The target was a phage NinH family protein from Serratia.

Target sequence: MDHLPTGVSTIPAILSAKTTNQTQLSVTLEISRGTLRKYLHDNAGAYHVVVNGVFYSRQGYQNGAAKQ

Starting binder sequence: SKKRQLRRLQVLKDFYKEQLKLEKNKTTKIAIKSLISLISLAQVAVKLPKEAPIPKSLIKKAAKLAKLAKKVIRNTLEIVVDFIKNIVKKLSQ

Backbone model:
């Protein structure tokens, strides 16, 4: 755990809580399943974060994957 | 797209306003205030007409605020700061 503030999480952390699944989470975050799979192993949040249900990622890494 | 970007910026702004209320360290408070200011700047930039040039002084101020914000929170903040800076930078292109 990287001392993430309350309300900040990652896709792997959300999935490991077993409160949702990949399909449902991709809808909730408004990203494609392909984008979601890209970050399944980013446990420390080096390239993405989820803040209060909103997905953010490093621009150079997610080139065009985030919905605008 | 502007509406979505404004919503995403407001989520971050509200989040860091709450973090500011909880923070007791003076240096950390300054960093959080700088980040909130940076988010406000990005919201202004998103609202500008596409034809309007973004002043170089605004971009310079955004870079300074981002540097101050990064002093406190490394990995999570870097992603948020990069997101905000890309909004400002993309509109300046």
């Amino acid at each position: 755990m990287d001392h993430l503030p309350t309300g900040v999480s990652t896709i792997p952390a959300i999935l490991s809580a077993k409160t949702t699944n990949q399909t449902q989470l991709s809808v909730t975050l408004e990203i494609s399943r392909g984008t979601l799979r890209k970050y399944l192993h980013d446990n420390a949040g080096a390239y993405h974060v989820v803040v209060n249900g909103v997905f953010y990622s490093r621009q150079g890494y997610q080139n065009g994957a985030a919905k605008q | 797209s502007k509406k979505r970007q404004l919503r995403r910026l407001q989520v971050l702004k509200d989040f860091y306003k709450e973090q500011l209320k909880l923070e007791k360290n003076k240096t950390t408070k300054i960093a959080i205030k700088s980040l909130i200011s940076l988010i406000s700047l990005a919201q202004v930039a998103v609202k500008l007409p596409k034809e309007a040039p973004i002043p170089k002084s605004l971009i310079k101020k955004a870079a300074k605020l981002a540097k101050l914000a990064k002093k406190v929170i490394r990995n999570t903040l870097e992603i948020v700061v990069d997101f905000i800076k890309n909004i400002v930078k993309k509109l300046s292109q």

All structures and binding effects described here were computed rather than measured, and the predictions may be mistaken.

The first variant put leucine in place of the binder's Phe83, and the predicted effect was negative. In the starting design, which served as the baseline, this helix 4 ring lay against the target's Tyr56. The variant could not be placed reliably on the target, perhaps because leucine offers the tyrosine a smaller, less flat surface.

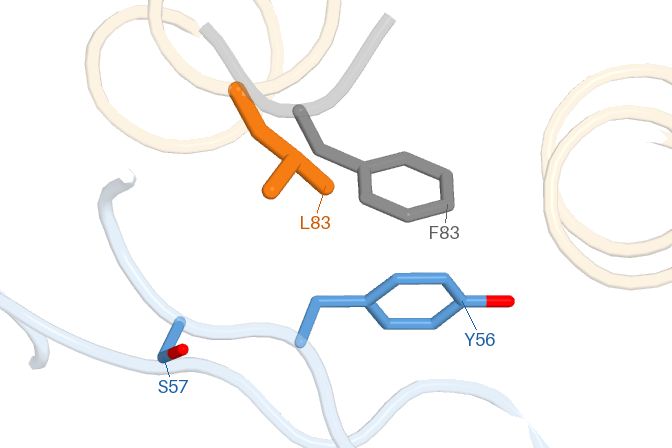
Leucine in place of Phe83 near target Tyr56 and Ser57, with the old side chain gray, the new one orange and target residues blue. In every panel, a dashed line is a polar contact in that particular model; the discussion ignores those that don't recur across predictions.

Valine in place of Arg8 and leucine in place of Val11, both in helix 1, were expected to hurt badly. Arg8 had rested on target Val54 and Tyr56, hydrogen bonding to the Phe55 backbone and, through its own backbone, to Tyr56. Val11 had met target Val51 and Val54. No dependable pose emerged. Valine lacks arginine's reach and side-chain donors, but either substitution could have contributed.

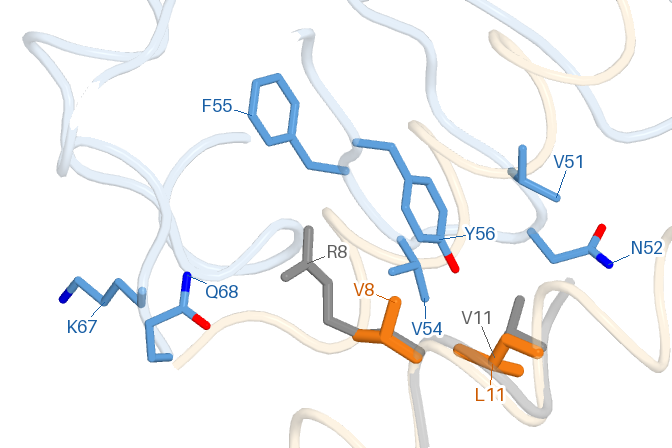
Valine in place of Arg8 and leucine in place of Val11, overlaid on the earlier pose near target Val51, Val54, Phe55 and Tyr56.

Isoleucine in place of Val11, on its own, was predicted to be deleterious. It kept valine's branching and added just one carbon, yet the binding position became uncertain. The space against target Val51 and Val54 may have been full already.

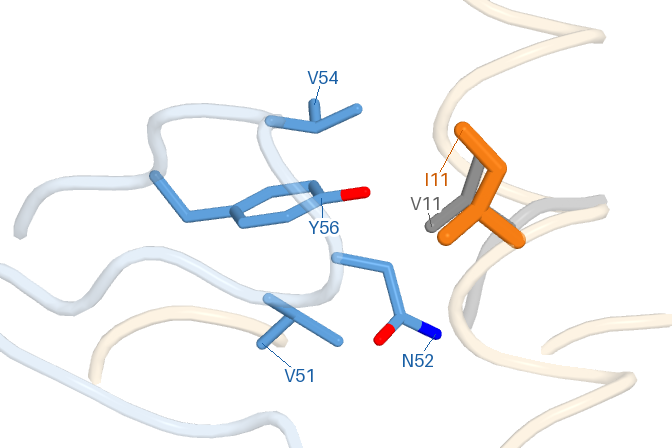
Isoleucine in place of Val11, overlaid on the earlier pose near target Val51 and Val54.

With aspartate in place of Leu12, the binder was far less likely to bind, by the model. This helix 1 leucine had covered target Val51 and Tyr56, and no convincing complex was found without it. Aspartate probably suited the spot poorly because burying a charge against nonpolar groups costs it its surrounding water.

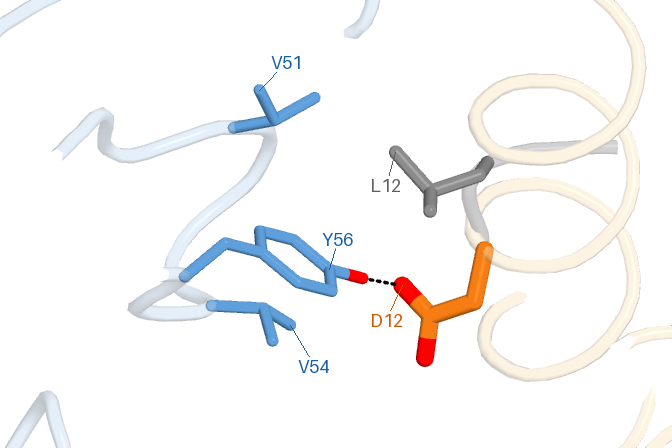
Aspartate in place of Leu12 beside target Val51, Val54 and Tyr56.

Methionine in place of Val11 had a negative predicted effect. Although flexible, the longer side chain gave no trustworthy arrangement against target Val51 and Val54. As with isoleucine, being hydrophobic did not seem to make up for being larger.

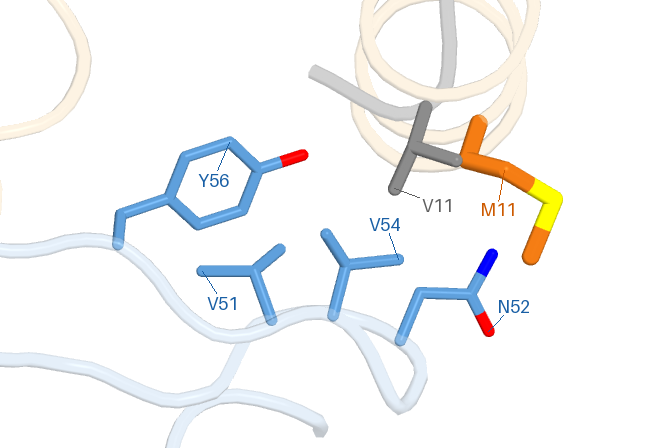
Methionine in place of Val11 beside target Val51 and Val54.

A variant with methionine in place of both Ile79 and Phe83 was expected to hurt binding. From helix 4, Ile79 had nestled among target Tyr47, His48, Tyr56, Ser57 and Arg58, while Phe83 lay on Tyr56. The new pose was doubtful. Two flexible chains may have filled this surface less well than a branched group and a ring.

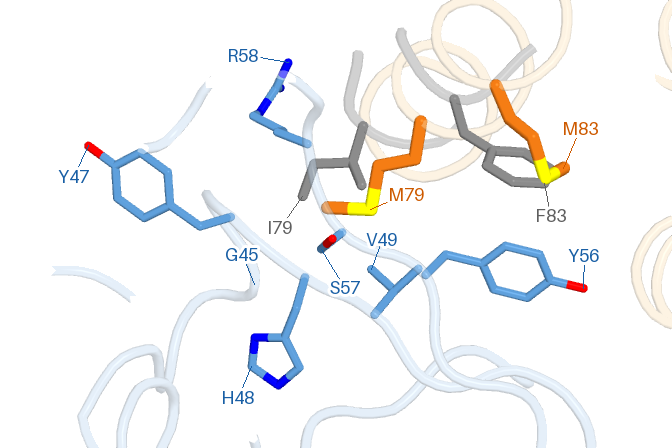
Methionine in place of Ile79 and Phe83 near target Tyr47, His48, Tyr56 and Arg58.

Valine in place of both Arg8 and Leu12 was predicted to be strongly deleterious. The original residues had both touched target Tyr56, with Arg8 also bonding to the Phe55 backbone. Shortening them presumably left that strand poorly covered, and the model did not settle on a complex.

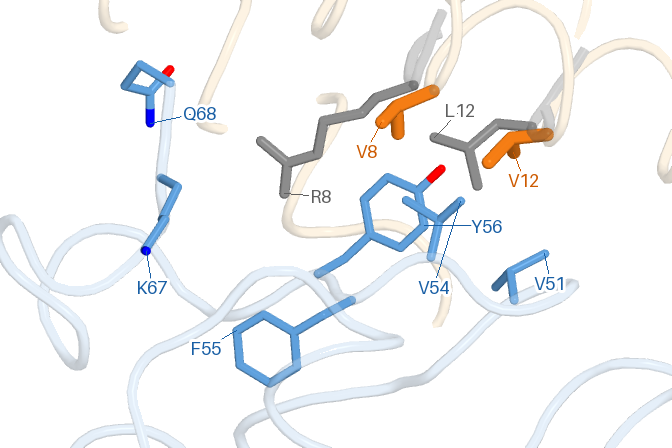
Valine in place of Arg8 and Leu12, overlaid on the earlier pose near target Val51, Phe55 and Tyr56.

Isoleucine in place of Gln5 with threonine in place of Ser34 was predicted to be about neutral. Neither position, in helices 1 and 2 respectively, held a lasting contact with the target before or after. The starting design remained the baseline.

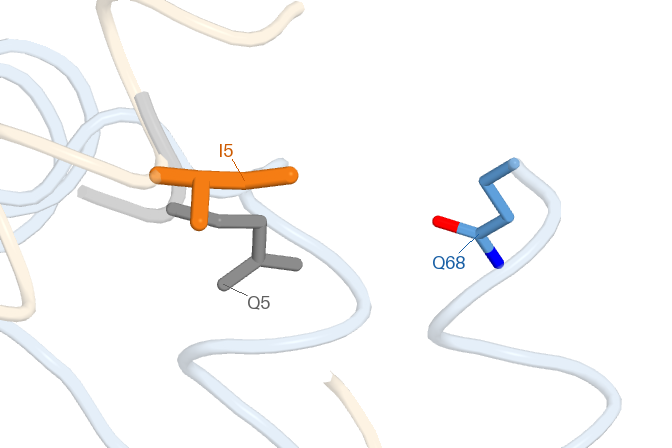
Isoleucine in place of Gln5, with target Gln68.

The next variant combined phenylalanine in place of Arg4, alanine in place of Glu78 and histidine in place of Asp82, and its predicted effect was negative. Arg4 had formed a salt bridge with target Glu30. In helix 4, Asp82 had formed another with target Arg58, which Glu78 only grazed. Removing these complementary charges together may explain why the placement became unreliable.

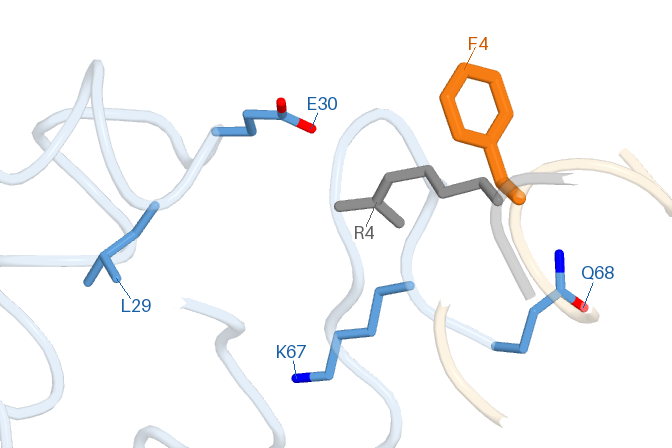
Phenylalanine in place of Arg4 near target Leu29 and Glu30.

Leucine in place of both Arg7 and Val11 made binding less likely, by the model. Arg7, in helix 1, had paired with target Glu30, which an uncharged leucine cannot do. The other leucine again enlarged the side chain facing target Val51 and Val54. With no credible pose, the two effects could not be separated.

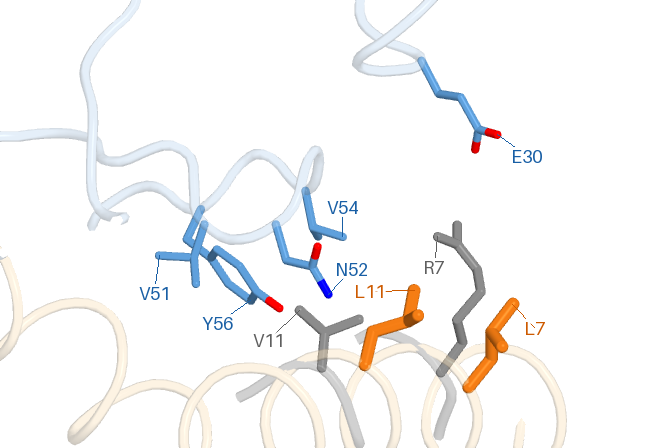
Leucine in place of Arg7 and Val11 near target Glu30, Val51 and Val54.

Tryptophan in place of Arg8, serine in place of Ile79 and leucine in place of Asn86 were together expected to hurt greatly. The pose was again uncertain. Tryptophan may have been too bulky for the site at target Val54 and Tyr56, and serine too small and polar for the surface around Tyr47 and His48. Asn86, in helix 4, had touched target Gln59.

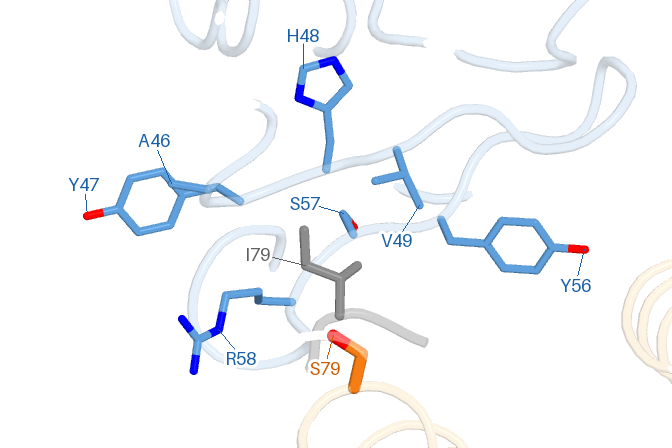
Serine in place of Ile79, overlaid on the earlier pose near target Tyr47, His48, Tyr56 and Arg58.

Aspartate in place of Leu48, in a binder loop, was predicted to be highly beneficial, and this variant became the baseline. Neither side chain made steady contact with the target. However, the pose shifted, and helix 4 gained contacts: Val72 with target His3, Ile73 with Pro5, and Thr76 with Val8. The effect was apparently indirect, perhaps through the loop's shape or charge, and the contacts did not reveal its cause.

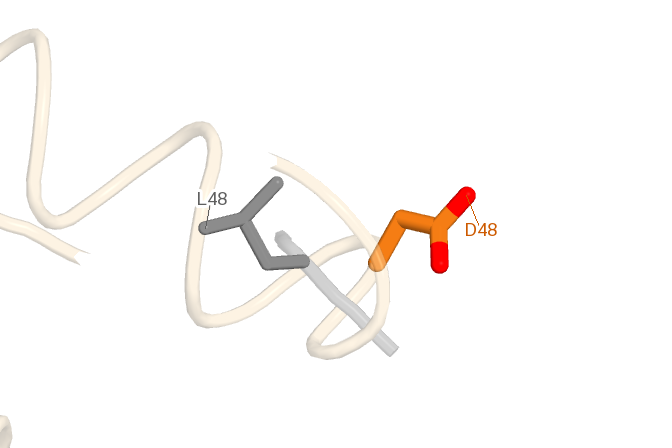
Aspartate in place of Leu48, with no target residue close enough to draw.

Against this baseline, phenylalanine in place of Val11 with histidine in place of Phe83 had a large negative predicted effect. No reliable complex resulted. The bulky ring probably crowded target Val51 and Val54, while the smaller, more polar histidine may have been a poorer partner for target Tyr56.

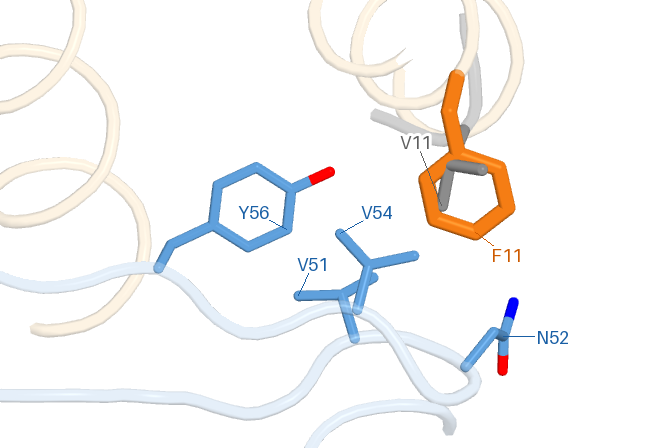
Phenylalanine in place of Val11 beside target Val51 and Val54.

Lysine in place of Ile79, asparagine in place of Phe83 and glutamine in place of Asn86 left the binder much less likely to bind, by the model. Ile79 had by now also reached target Val49, while Phe83 still met Tyr56 and Asn86 met Gln59. The variant had no well-defined position. It likely suffered from trading hydrophobic groups for polar ones and bringing a positive charge near target Arg58.

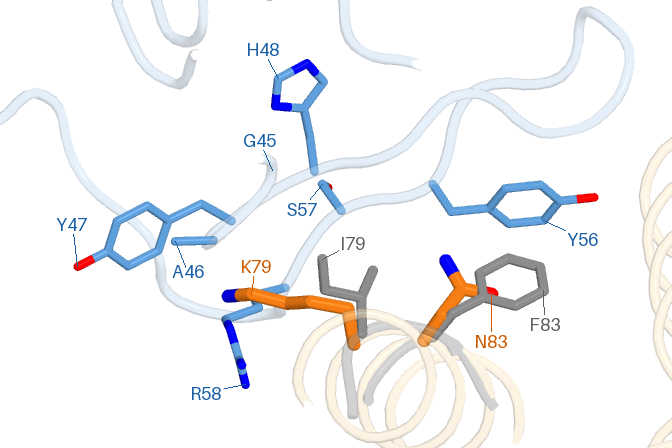
Lysine in place of Ile79 and asparagine in place of Phe83, overlaid on the earlier pose near target Tyr47, Tyr56 and Arg58.

Isoleucine in place of Gln5, valine in place of Ala31 and isoleucine in place of Val81 were jointly expected to help, and all were carried forward. None of these positions, in helices 1, 2 and 4, engaged the target steadily before or after. Elsewhere, the binder's Gln19 gained a hydrogen bond to the backbone of target Thr6. Subtle repacking of the helices was a possible cause, but no single substitution could be credited.

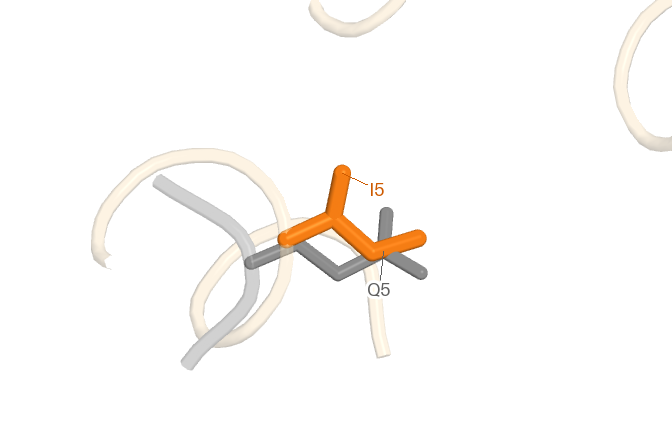
Isoleucine in place of Gln5, with no target residue within drawing range.

Aspartate in place of Val72 with valine in place of Thr76 was predicted to be deleterious. Val72 had been lying against target Asp2 and Leu4, whereas the aspartate only brushed His3, Leu4 and Pro5, possibly disfavored by the nonpolar surface and nearby Asp2. Position 76 kept its contact with target Val49 but lost Val8. A contact gained between the binder's Leu12 and target Val51 did not compensate.

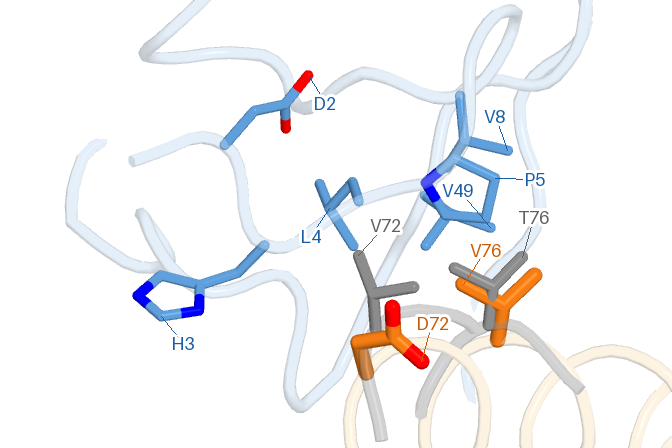
Aspartate in place of Val72 and valine in place of Thr76 near target Asp2, Leu4, Val8 and Val49.

For leucine in place of Phe15 with histidine in place of Asp82, the predicted effect was positive, and the pair entered the baseline. In helix 1, leucine touched the same target residues as the ring had: Gly7, Val8 and Val51. Asp82 had leaned on target Arg58 and Gln59 and bonded to the Gln59 backbone; histidine leaned on Arg58 and bonded to its backbone instead. The binder's Leu22 reached target Thr6, and its Asn75 exchanged a backbone hydrogen bond with target Gly45 for a packing contact.

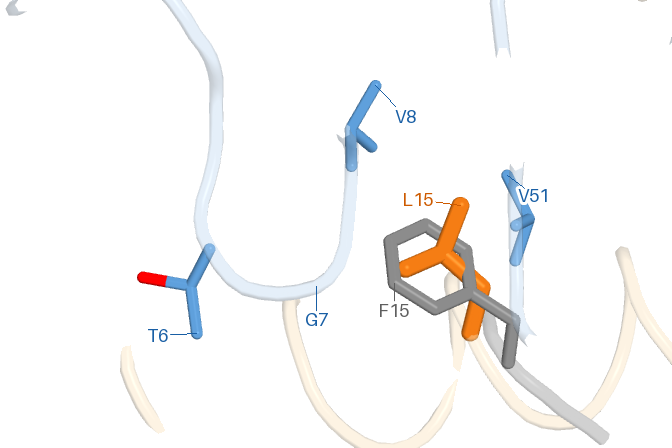
Leucine in place of Phe15 beside target Gly7, Val8 and Val51.

Restoring phenylalanine in place of Leu15 was expected to hurt severely. The ring still met target Gly7, Val8 and Val51, but the Leu22 and Asn75 packing contacts disappeared, although His82 gained a hydrogen bond to the target's Gln59 backbone. This isolated leucine as important, probably because its smaller size let the helices seat closer. Any benefit from His82 remained unproven.

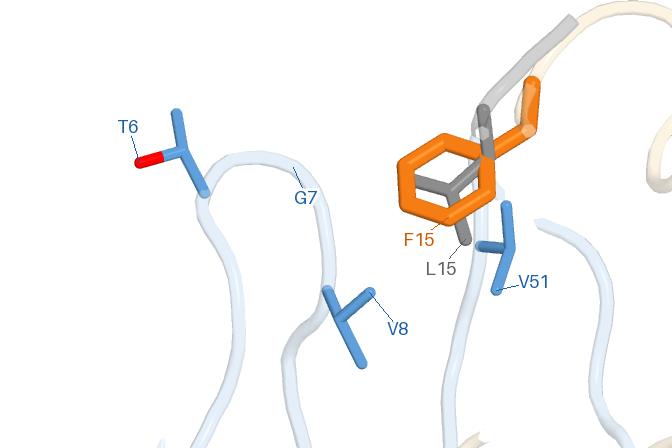
Phenylalanine in place of Leu15 beside target Gly7, Val8 and Val51.

Glutamate in place of Arg7, leucine in place of Gln19 and glutamate in place of Asn86 gave a negative predicted effect. Position 7 lost its faint contact with target Glu30 and Val54, and now matched Glu30 in charge. Leu19 touched target Pro5 and Thr6 but could not make glutamine's hydrogen bond. Position 86 had no steady contact either way, and the binder's Thr76 lost target Val49. The missing bond and charge repulsion were both plausible causes.

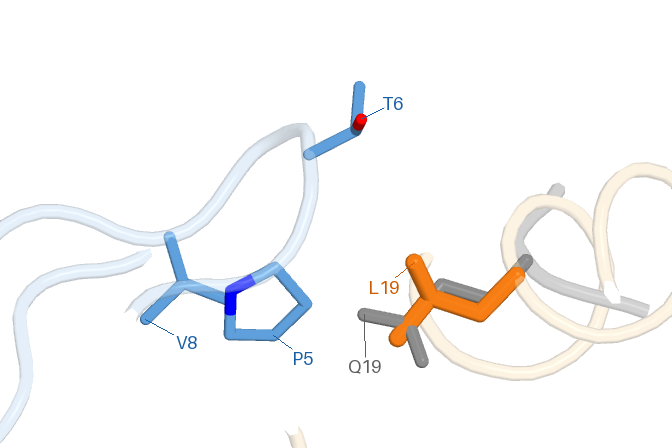
Leucine in place of Gln19 near target Pro5, Thr6 and Val8.

The best design overall carried Ile5, Leu15, Val31, Asp48, Ile81 and His82. By the model it was far more likely to bind than the starting design, and its interface was predicted with confidence.

Final binder sequence: SKKRILRRLQVLKDLYKEQLKLEKNKTTKIVIKSLISLISLAQVAVKDPKEAPIPKSLIKKAAKLAKLAKKVIRNTLEIVIHFIKNIVKKLSQ

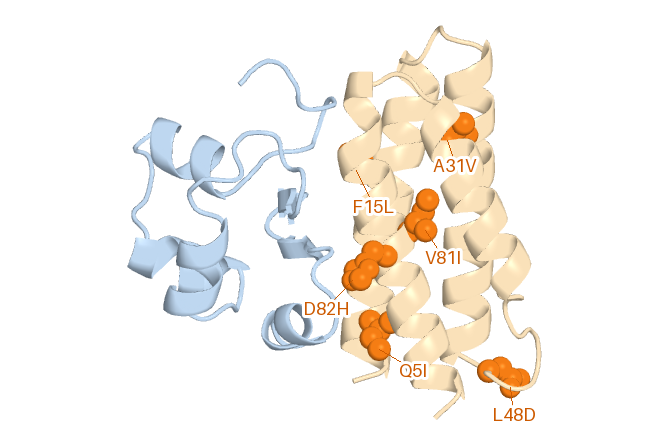
The final complex, with the target pale blue, the binder pale orange and the side chains that differ from the start as orange spheres.

The predictions favored a binder whose helices 1 and 4 fitted closely over the target's hydrophobic strand surface and N-terminal loop. In helix 1, that meant a small valine at 11 against target Val51 and Val54, leucine at 12 against Tyr56, and leucine rather than phenylalanine at 15 against Gly7 and Val8. In helix 4, it meant phenylalanine at 83 on target Tyr56 and, judging from combined substitutions, isoleucine at 79 and valine at 72, with Thr76 covering target Val8 and Val49.

Around this core, the favored design kept long polar side chains, though none was tested alone: binder Arg8 bonded to the target's Phe55 backbone, Gln19 to the Thr6 backbone, Arg4 paired with Glu30, and Glu78 with Arg58. Away from the interface, aspartate was strongly preferred to leucine at binder position 48. The changes to avoid, by the model, were added bulk at 11 or 15, negative charge at 12, a smaller side chain at 83, and probably charge at 72 or 79 or the loss of Arg8.